Client: Which surface of the target does this binder cover? The target is a bacterial MerR family transcriptional regulator, possibly just one domain of it.

Target sequence: MNIKEVSDVTGLSADTIRYYERIGLIPKIARKSSGVRNFSESDVAILEFIRCFRSAGMSIERLIEYMGLVQAGDSTVEARIDLLKEEQEELRSRLSEIQQALDRLDYKIENYQTILRGAENQLFTDGGSSFKKGRG

Starting binder: SGGVRREVIRRSYELAREIERVIRRVVPPEEAREFLRMIEAKLSGPDVIIDDFEDVLEDIYNDSDNPELKRAIEERMKQLEPLRERLEAAERQ

Structure prediction before any mutation:
């Protein structure tokens, strides 16, 4: 596949793919006799992996480390697993933080809805006072 | 050295101008305007490097269906190889 075709399939711009090659995140891509890049199926799979983990917030430095282990051969499989487990834990931690932020928003929204319901009740009844439970 | 770098870049611009002339001759005006705009966008900056010439020629090669333009690009891509080697050799000193 040429770089235009790979860009279409992966959703990465051609310049991003070239940048990844320059910084060593992907191996140097073979060239055809025409001088254009010729991506193998494994090259495309590597790029799809990188796009996925970049979108999840994995650092370029961590991805370079992982890809270096892959290129070193089968002796590094355990080290690769360890690195991916570290990344998994970091993702779980960020997911927990996002969930906590969402829970705080839900709590705030419910408090304001309680205030609104209390204000409406005060307009139409003599009693009922959600206001004395007001929240900040 | 700086002299080698300047000569490599000068020759790379000559190759790009040759491609522009081929584009104007063999490519329909609307498509030609697009390719010429790509070249201008990539090569008009103050800090152009040899990669920029290779990258824009690669993009035009992959976008074009014109066999004469593709052959002209292929030939110039081959001429960029020794220019890159000269630049790399000079930078190792």
């Amino acid at each position: 596949m040429n770089i235009k075709e790979v860009s279409d399939v992966t959703g990465l711009s051609a310049d991003t793919i070239r940048y990844y090659e320059r910084i060593g995140l992907i191996p140097k891509i073979a060239r055809k006799s025409s001088g254009v890049r010729n991506f193998s199926e494994s090259d495309v799979a590597i790029l799809e992996f990188i796009r996925c983990f970049r979108s999840a917030g994995m650092s370029i430095e961590r991805l370079i480390e992982y890809m270096g282990l892959v290129q070193a051969g089968d002796s590094t499989v355990e080290a690769r697993i360890d690195l991916l487990k570290e990344e998994q834990e970091e993702l779980r931690s960020r997911l927990s933080e996002i969930q906590q932020a969402l829970d705080r928003l839900d709590y705030k929204i419910e408090n304001y809805q309680t205030i609104l319901r209390g204000a409406e009740n005060q307009l139409f009844t003599d009693g009922g006072s959600s206001f004395k439970k007001g929240r900040g | 050295s700086g002299g080698v770098r300047r000569e490599v870049i000068r020759r790379s611009y000559e190759l790009a101008r040759e491609i522009e002339r081929v584009i104007r001759r063999v490519v329909p005006p609307e498509e030609a305007r697009e390719f010429l705009r790509m070249i201008e966008a990539k090569l008009s900056g103050p800090d152009v490097i040899i990669d920029d010439f290779e990258d824009v020629l690669e993009d035009i090669y992959n976008d074009s269906d014109n066999p004469e333009l593709k052959r002209a690009i292929e030939e110039r891509m081959k001429q960029l190889e020794p220019l890159r080697e000269r630049l790399e050799a000079a930078e190792r000193q």

Consultant: It covers a patch of helices and loops near the target's N-terminus. The target's helices contribute I3, K4, A14, D15, R18 and R22, and its loops add N2, R31, S34, G35, V36 and R37. The minibinder faces this largely positive surface with its third helix, helped by the second and fourth. However believable they look, all the structures and binding effects here are computed, not measured. Each round mutates the template, meaning the best design so far.

Client: The first round combines E54→D in helix 3 with P67→K and M77→F in helix 4. What happens?

Consultant: The combination is predicted to strengthen binding, and it becomes the template. E54 has no lasting contact with the target, whereas the shorter D54 forms a salt bridge with the target's R31. M77 lies against the target's G35, and the aromatic F77 covers V36 as well. Position 67 stays clear of the target with either residue. The binder's D55 also picks up a salt bridge to R22. Better charge pairing and broader packing are both plausible causes, but no single mutation can take the credit.

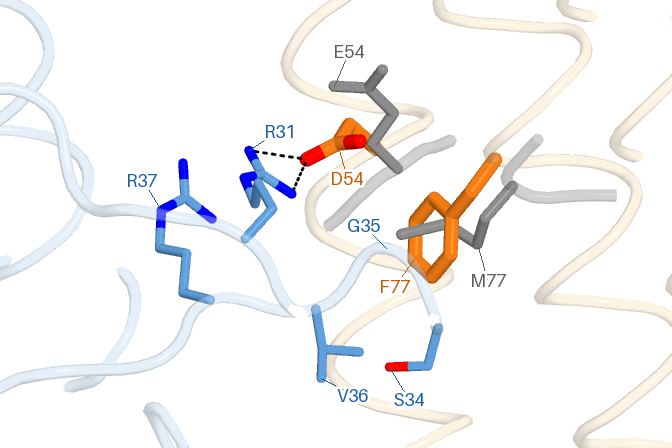
M77→F and E54→D near the target's R31, G35 and V36, with old side chains in gray, new ones in orange and target residues in blue. In every panel, a dashed line is a polar contact in that particular model; a bond that most other predictions lack is treated as absent in the text.

Client: What about F53→V, in helix 3?

Consultant: That is a predicted gain, so V53 is carried forward. Neither residue makes steady contact with the target. A smaller side chain might change how the helix settles within the binder, but the contacts offer no explanation.

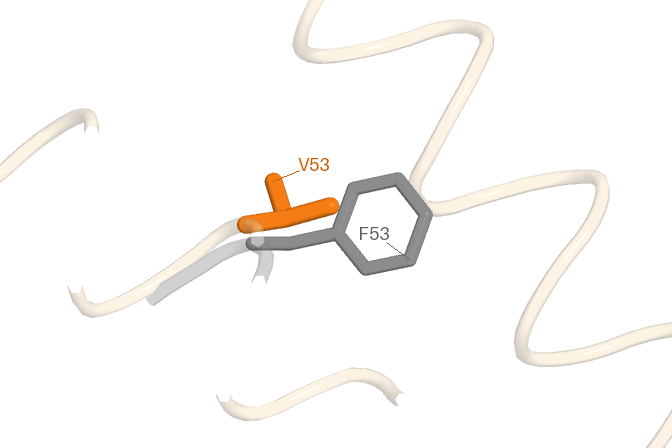
F53→V, with no target residue close enough to be drawn.

Client: How does N62→D fare, further along that helix?

Consultant: It is predicted to bind worse, and N62 stays. The asparagine rests against the target's N2 and K4, while aspartate keeps only N2. The binder's E58 also stops packing against R37. An acid near a lysine looks attractive, yet no salt bridge appears, which suggests that the neutral amide fits this spot better.

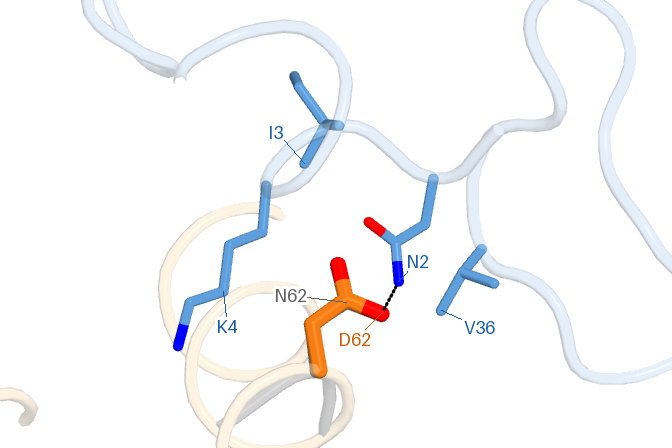
N62→D beside the target's N2, I3 and K4.

Client: And E58→Q, in the middle of helix 3?

Consultant: The predicted loss is large, and the template is kept. E58 nestles among the target's I3, V36 and R37, forms salt bridges with R18 and R37, and hydrogen-bonds to the R37 backbone. With glutamine, no reliable bound arrangement emerges. The two side chains are almost the same size, so the missing negative charge is the likely cause.

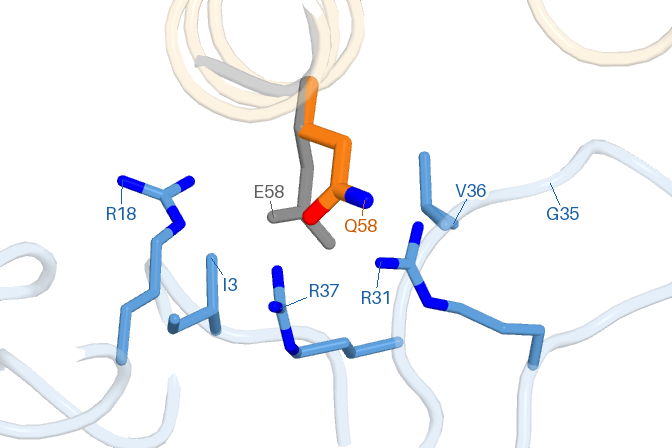
E58→Q overlaid on the template's pose, near the target's I3, R18, V36 and R37.

Client: What does D55→L do, one turn earlier?

Consultant: Predicted binding is much weaker, so D55 remains. The aspartate lies against the target's R18, makes a backbone hydrogen bond with it, and pairs its charge with R18 and R22. The leucine variant cannot be placed on the target with confidence. Leucine removes a negative charge close to the target's D15, but that relief probably counts for little against putting a greasy group among arginines.

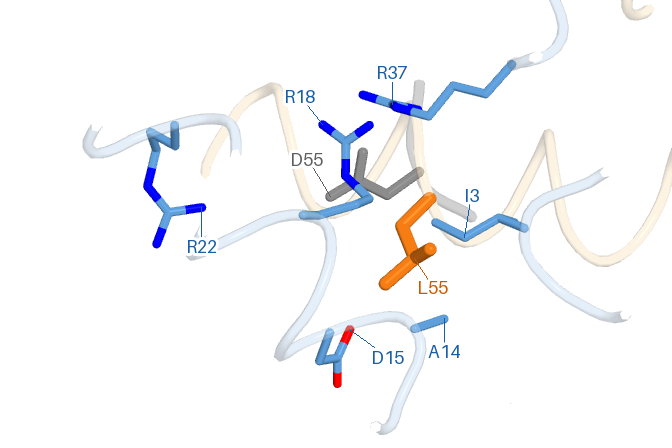
D55→L near the target's D15, R18 and R22.

Client: Next door, what comes of D54→P?

Consultant: It is predicted to weaken binding and is dropped. The salt bridge to the target's R31 disappears, and proline makes no lasting contact in its place. The binder's R84 now sits near R31, positive against positive, while E58 loses its packing on R37 and F77 its packing on V36. The lost charge pair may be responsible, although proline could also distort the helix.

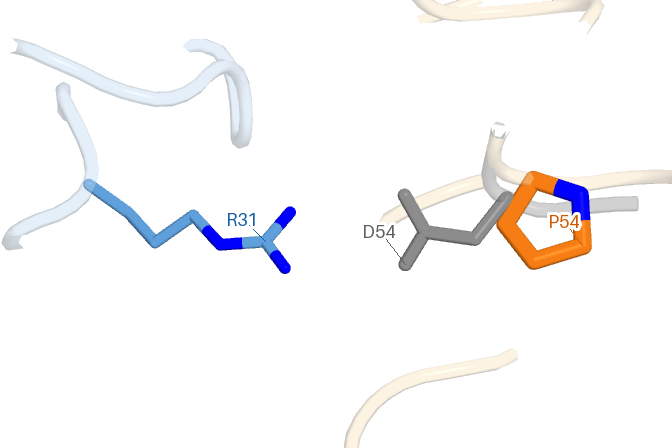
D54→P beside the target's R31.

Client: Over in helix 4, how about F77→S?

Consultant: That is predicted to be very damaging, and F77 is retained. The ring covers the target's G35 and V36, whereas serine only grazes S34 and G35. A new salt bridge from the binder's D55 to R37 does not compensate. Glycine leaves the loop's backbone exposed, and a broad nonpolar side chain seems well suited to lie over it and the neighbouring valine.

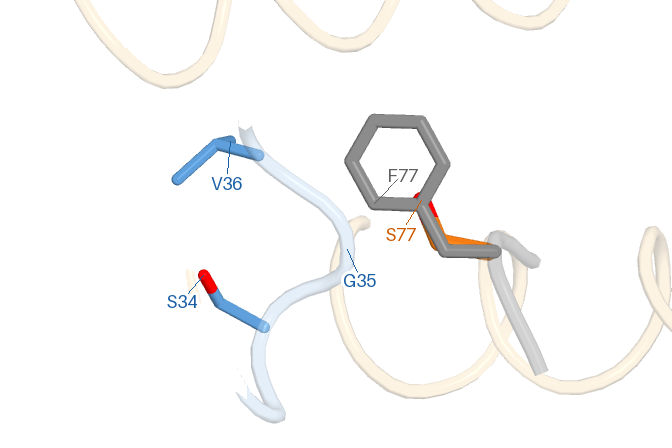
F77→S facing the target's S34, G35 and V36.

Client: Suppose D55→N, E58→Y and D63→G go into helix 3 together.

Consultant: Together they are predicted to bind far worse, and none is kept. In the template, D55 pairs with the target's R18 and R22, E58 with R18 and R37, and D63 with K4. The variant lacks all these acids and has no dependable placement. Blame cannot be divided, though the earlier rounds make positions 55 and 58 likely contributors.

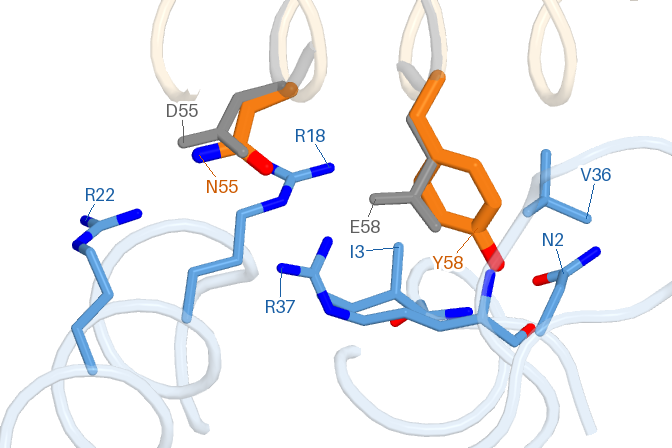
E58→Y and D55→N overlaid on the template's pose, near the target's R18, R22 and R37.

Client: What is the result of D54→K?

Consultant: A large predicted loss, so aspartate stays. Its salt bridge with the target's R31 gives way to a positive charge beside that arginine. The binder's D55 gains a bridge to R37 and is no longer close to D15, but E58 and F77 lose packing on R37 and V36 respectively. Lysine fares worse than proline, which fits the idea that repelling R31 costs more than leaving it unpaired.

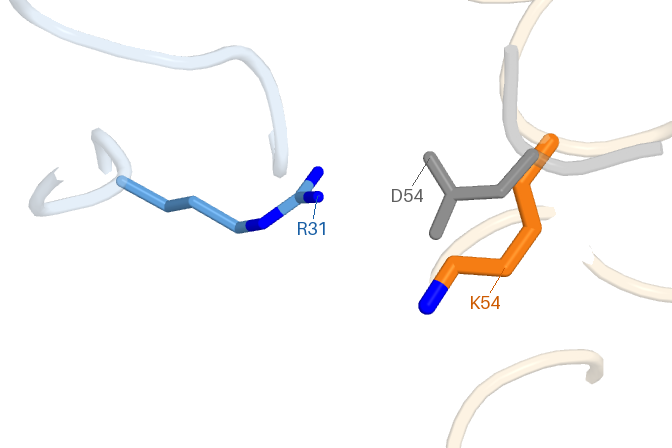
D54→K beside the target's R31.

Client: And D51→E, earlier in helix 3?

Consultant: It is predicted to be tolerated, with no real change, and the template keeps D51. Both acids merely brush the target's R22, so the extra length appears to add little. The binder's R84 comes near the like-charged R31, with no evident overall cost.

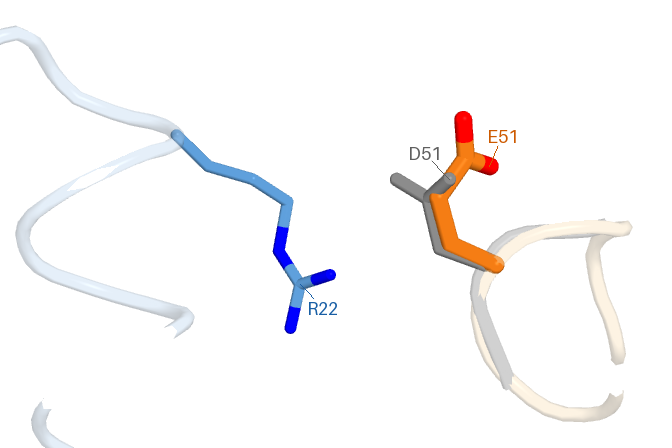
D51→E near the target's R22.

Client: How does I9→P turn out, in helix 1?

Consultant: It is predicted to be advantageous, and P9 joins the template. Neither residue has a steady contact with the target, so the interface does not account for this. Proline usually disrupts helices, and I would not draw a general rule from it.

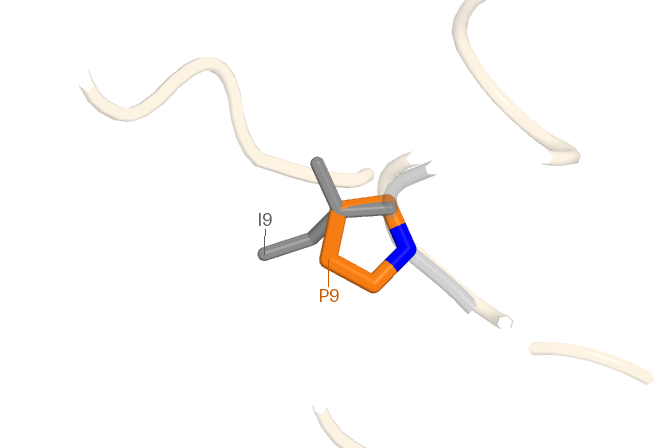
I9→P, with no target residue near enough to appear.

Client: What about E74→Q, in helix 4?

Consultant: Predicted binding is about the same, and E74 stays. Either side chain rests against the target's S34. Since that contact is packing against an uncharged residue, the charge seems dispensable here, unlike in the same swap at position 58.

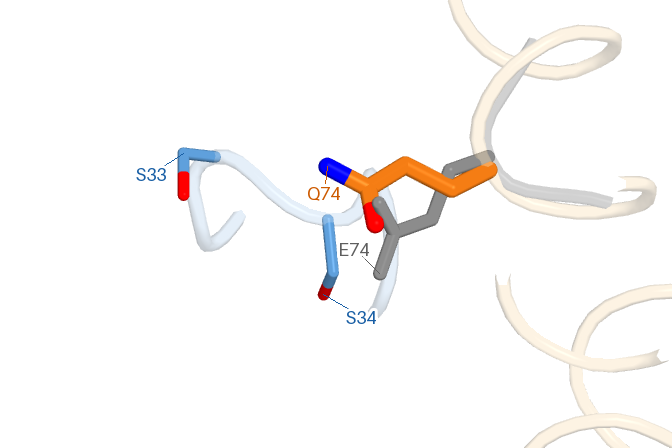
E74→Q beside the target's S33 and S34.

Client: What happens with E58→A?

Consultant: It is predicted to weaken binding sharply and is discarded. Alanine has no carboxylate for the target's R18 and R37, and little bulk to set against I3 and V36. No trustworthy complex results. Given that glutamine keeps the bulk and also fares badly, the charge again looks essential.

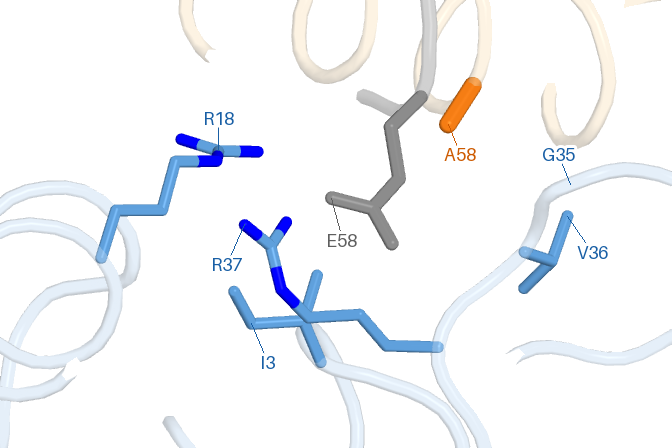
E58→A near the target's I3, R18, V36 and R37.

Client: And G2→E, at the start of helix 1?

Consultant: The predicted effect is neutral, so G2 remains. Neither glycine nor glutamate engages the target. Negative charge apparently needs a partner within reach to help, even against a positive surface.

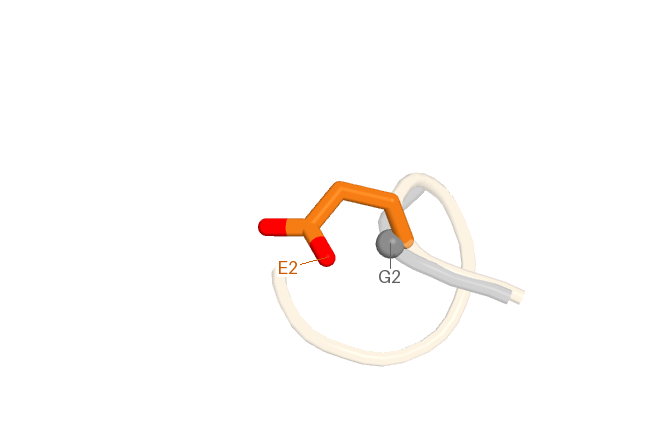
G2→E, with no target residue in drawing range.

Client: Back in helix 3, how does D63→Y do?

Consultant: It is predicted to be tolerated without improving anything, and D63 is kept. Aspartate forms a salt bridge with the target's K4, while tyrosine packs against that lysine instead. Lysine has a long hydrocarbon stem as well as a charged tip, so one kind of contact may stand in for the other.

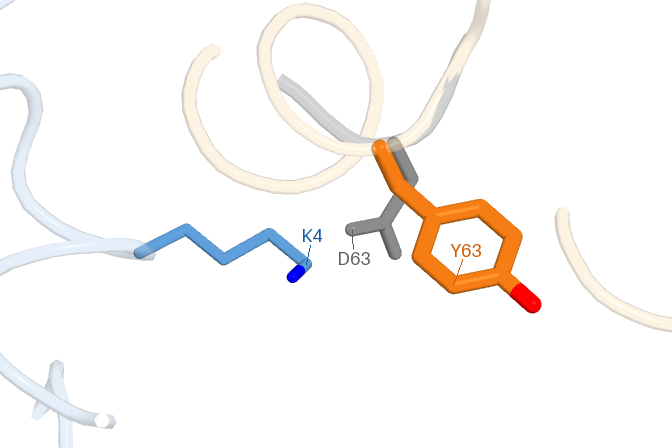
D63→Y beside the target's K4.

Client: What about D55→E, E58→Q and D59→E together?

Consultant: Predicted binding is far weaker, and the template stands. The original residues all form salt bridges with the target's R18, with D55 also reaching R22 and E58 reaching R37. The variant finds no convincing position on the target. E58→Q alone gives a large predicted loss, so this round cannot tell us whether the longer acids at 55 and 59 are acceptable.

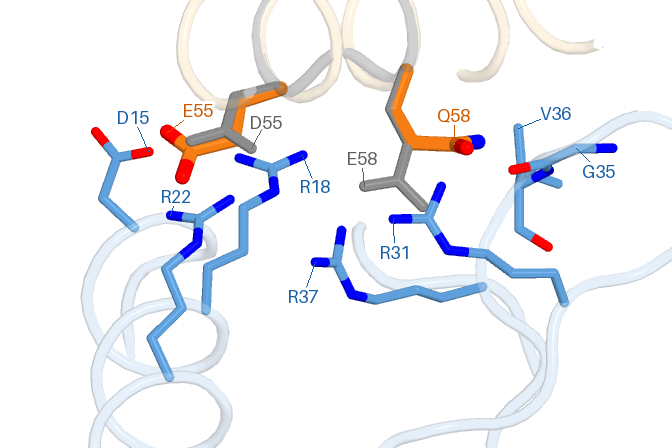
D55→E and E58→Q overlaid on the template's pose, near the target's R18, R22 and R37.

Client: And Y61→I, also in helix 3?

Consultant: That is predicted to be severely damaging, so Y61 stays. Tyrosine lies against the target's S34 and V36, and with isoleucine the binder's placement becomes uncertain. Being hydrophobic is apparently not enough, as a short, branched side chain may lack the ring's reach and flat face.

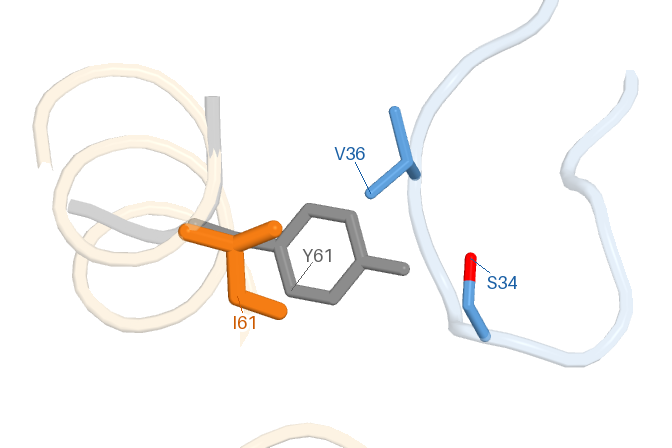
Y61→I facing the target's S34 and V36.

Client: Which design comes out best overall?

Consultant: The one carrying I9→P, F53→V, E54→D, P67→K and M77→F. It is predicted to bind far better than the start, with a confidently modelled interface.

Final binder: SGGVRREVPRRSYELAREIERVIRRVVPPEEAREFLRMIEAKLSGPDVIIDDVDDVLEDIYNDSDNKELKRAIEERFKQLEPLRERLEAAERQ

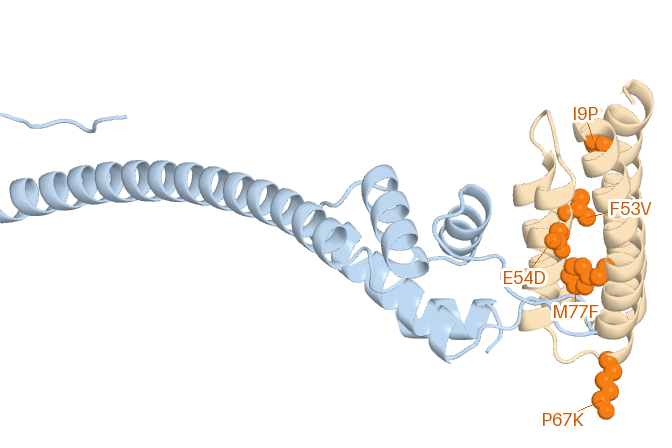
The whole final complex, with the target in pale blue, the binder in pale orange and the side chains that differ from the start as orange spheres.

Client: So what does this target want from a binder?

Consultant: The predictions favor a helix that presents acids to the target's arginines. Glutamate at binder position 58 pairs with R18 and R37, aspartate at 55 with R18 and R22, and aspartate at 54 with R31. In the final model, the binder's D51 also pairs with R22, D59 with R18 and K42 with D15, though their individual worth is not established.

Beside those charges, the predictions favor aromatic rings at 61 and 77 to cover the target's loop from S34 to V36, and asparagine over aspartate at 62, by N2 and K4. Positions 51, 63 and 74 accept the substitutions tried, while the predicted gains at 9 and 53 remain unexplained. The changes to avoid are removing the acid at 55 or 58, putting proline or especially a positive charge at 54, and replacing either ring with a smaller side chain.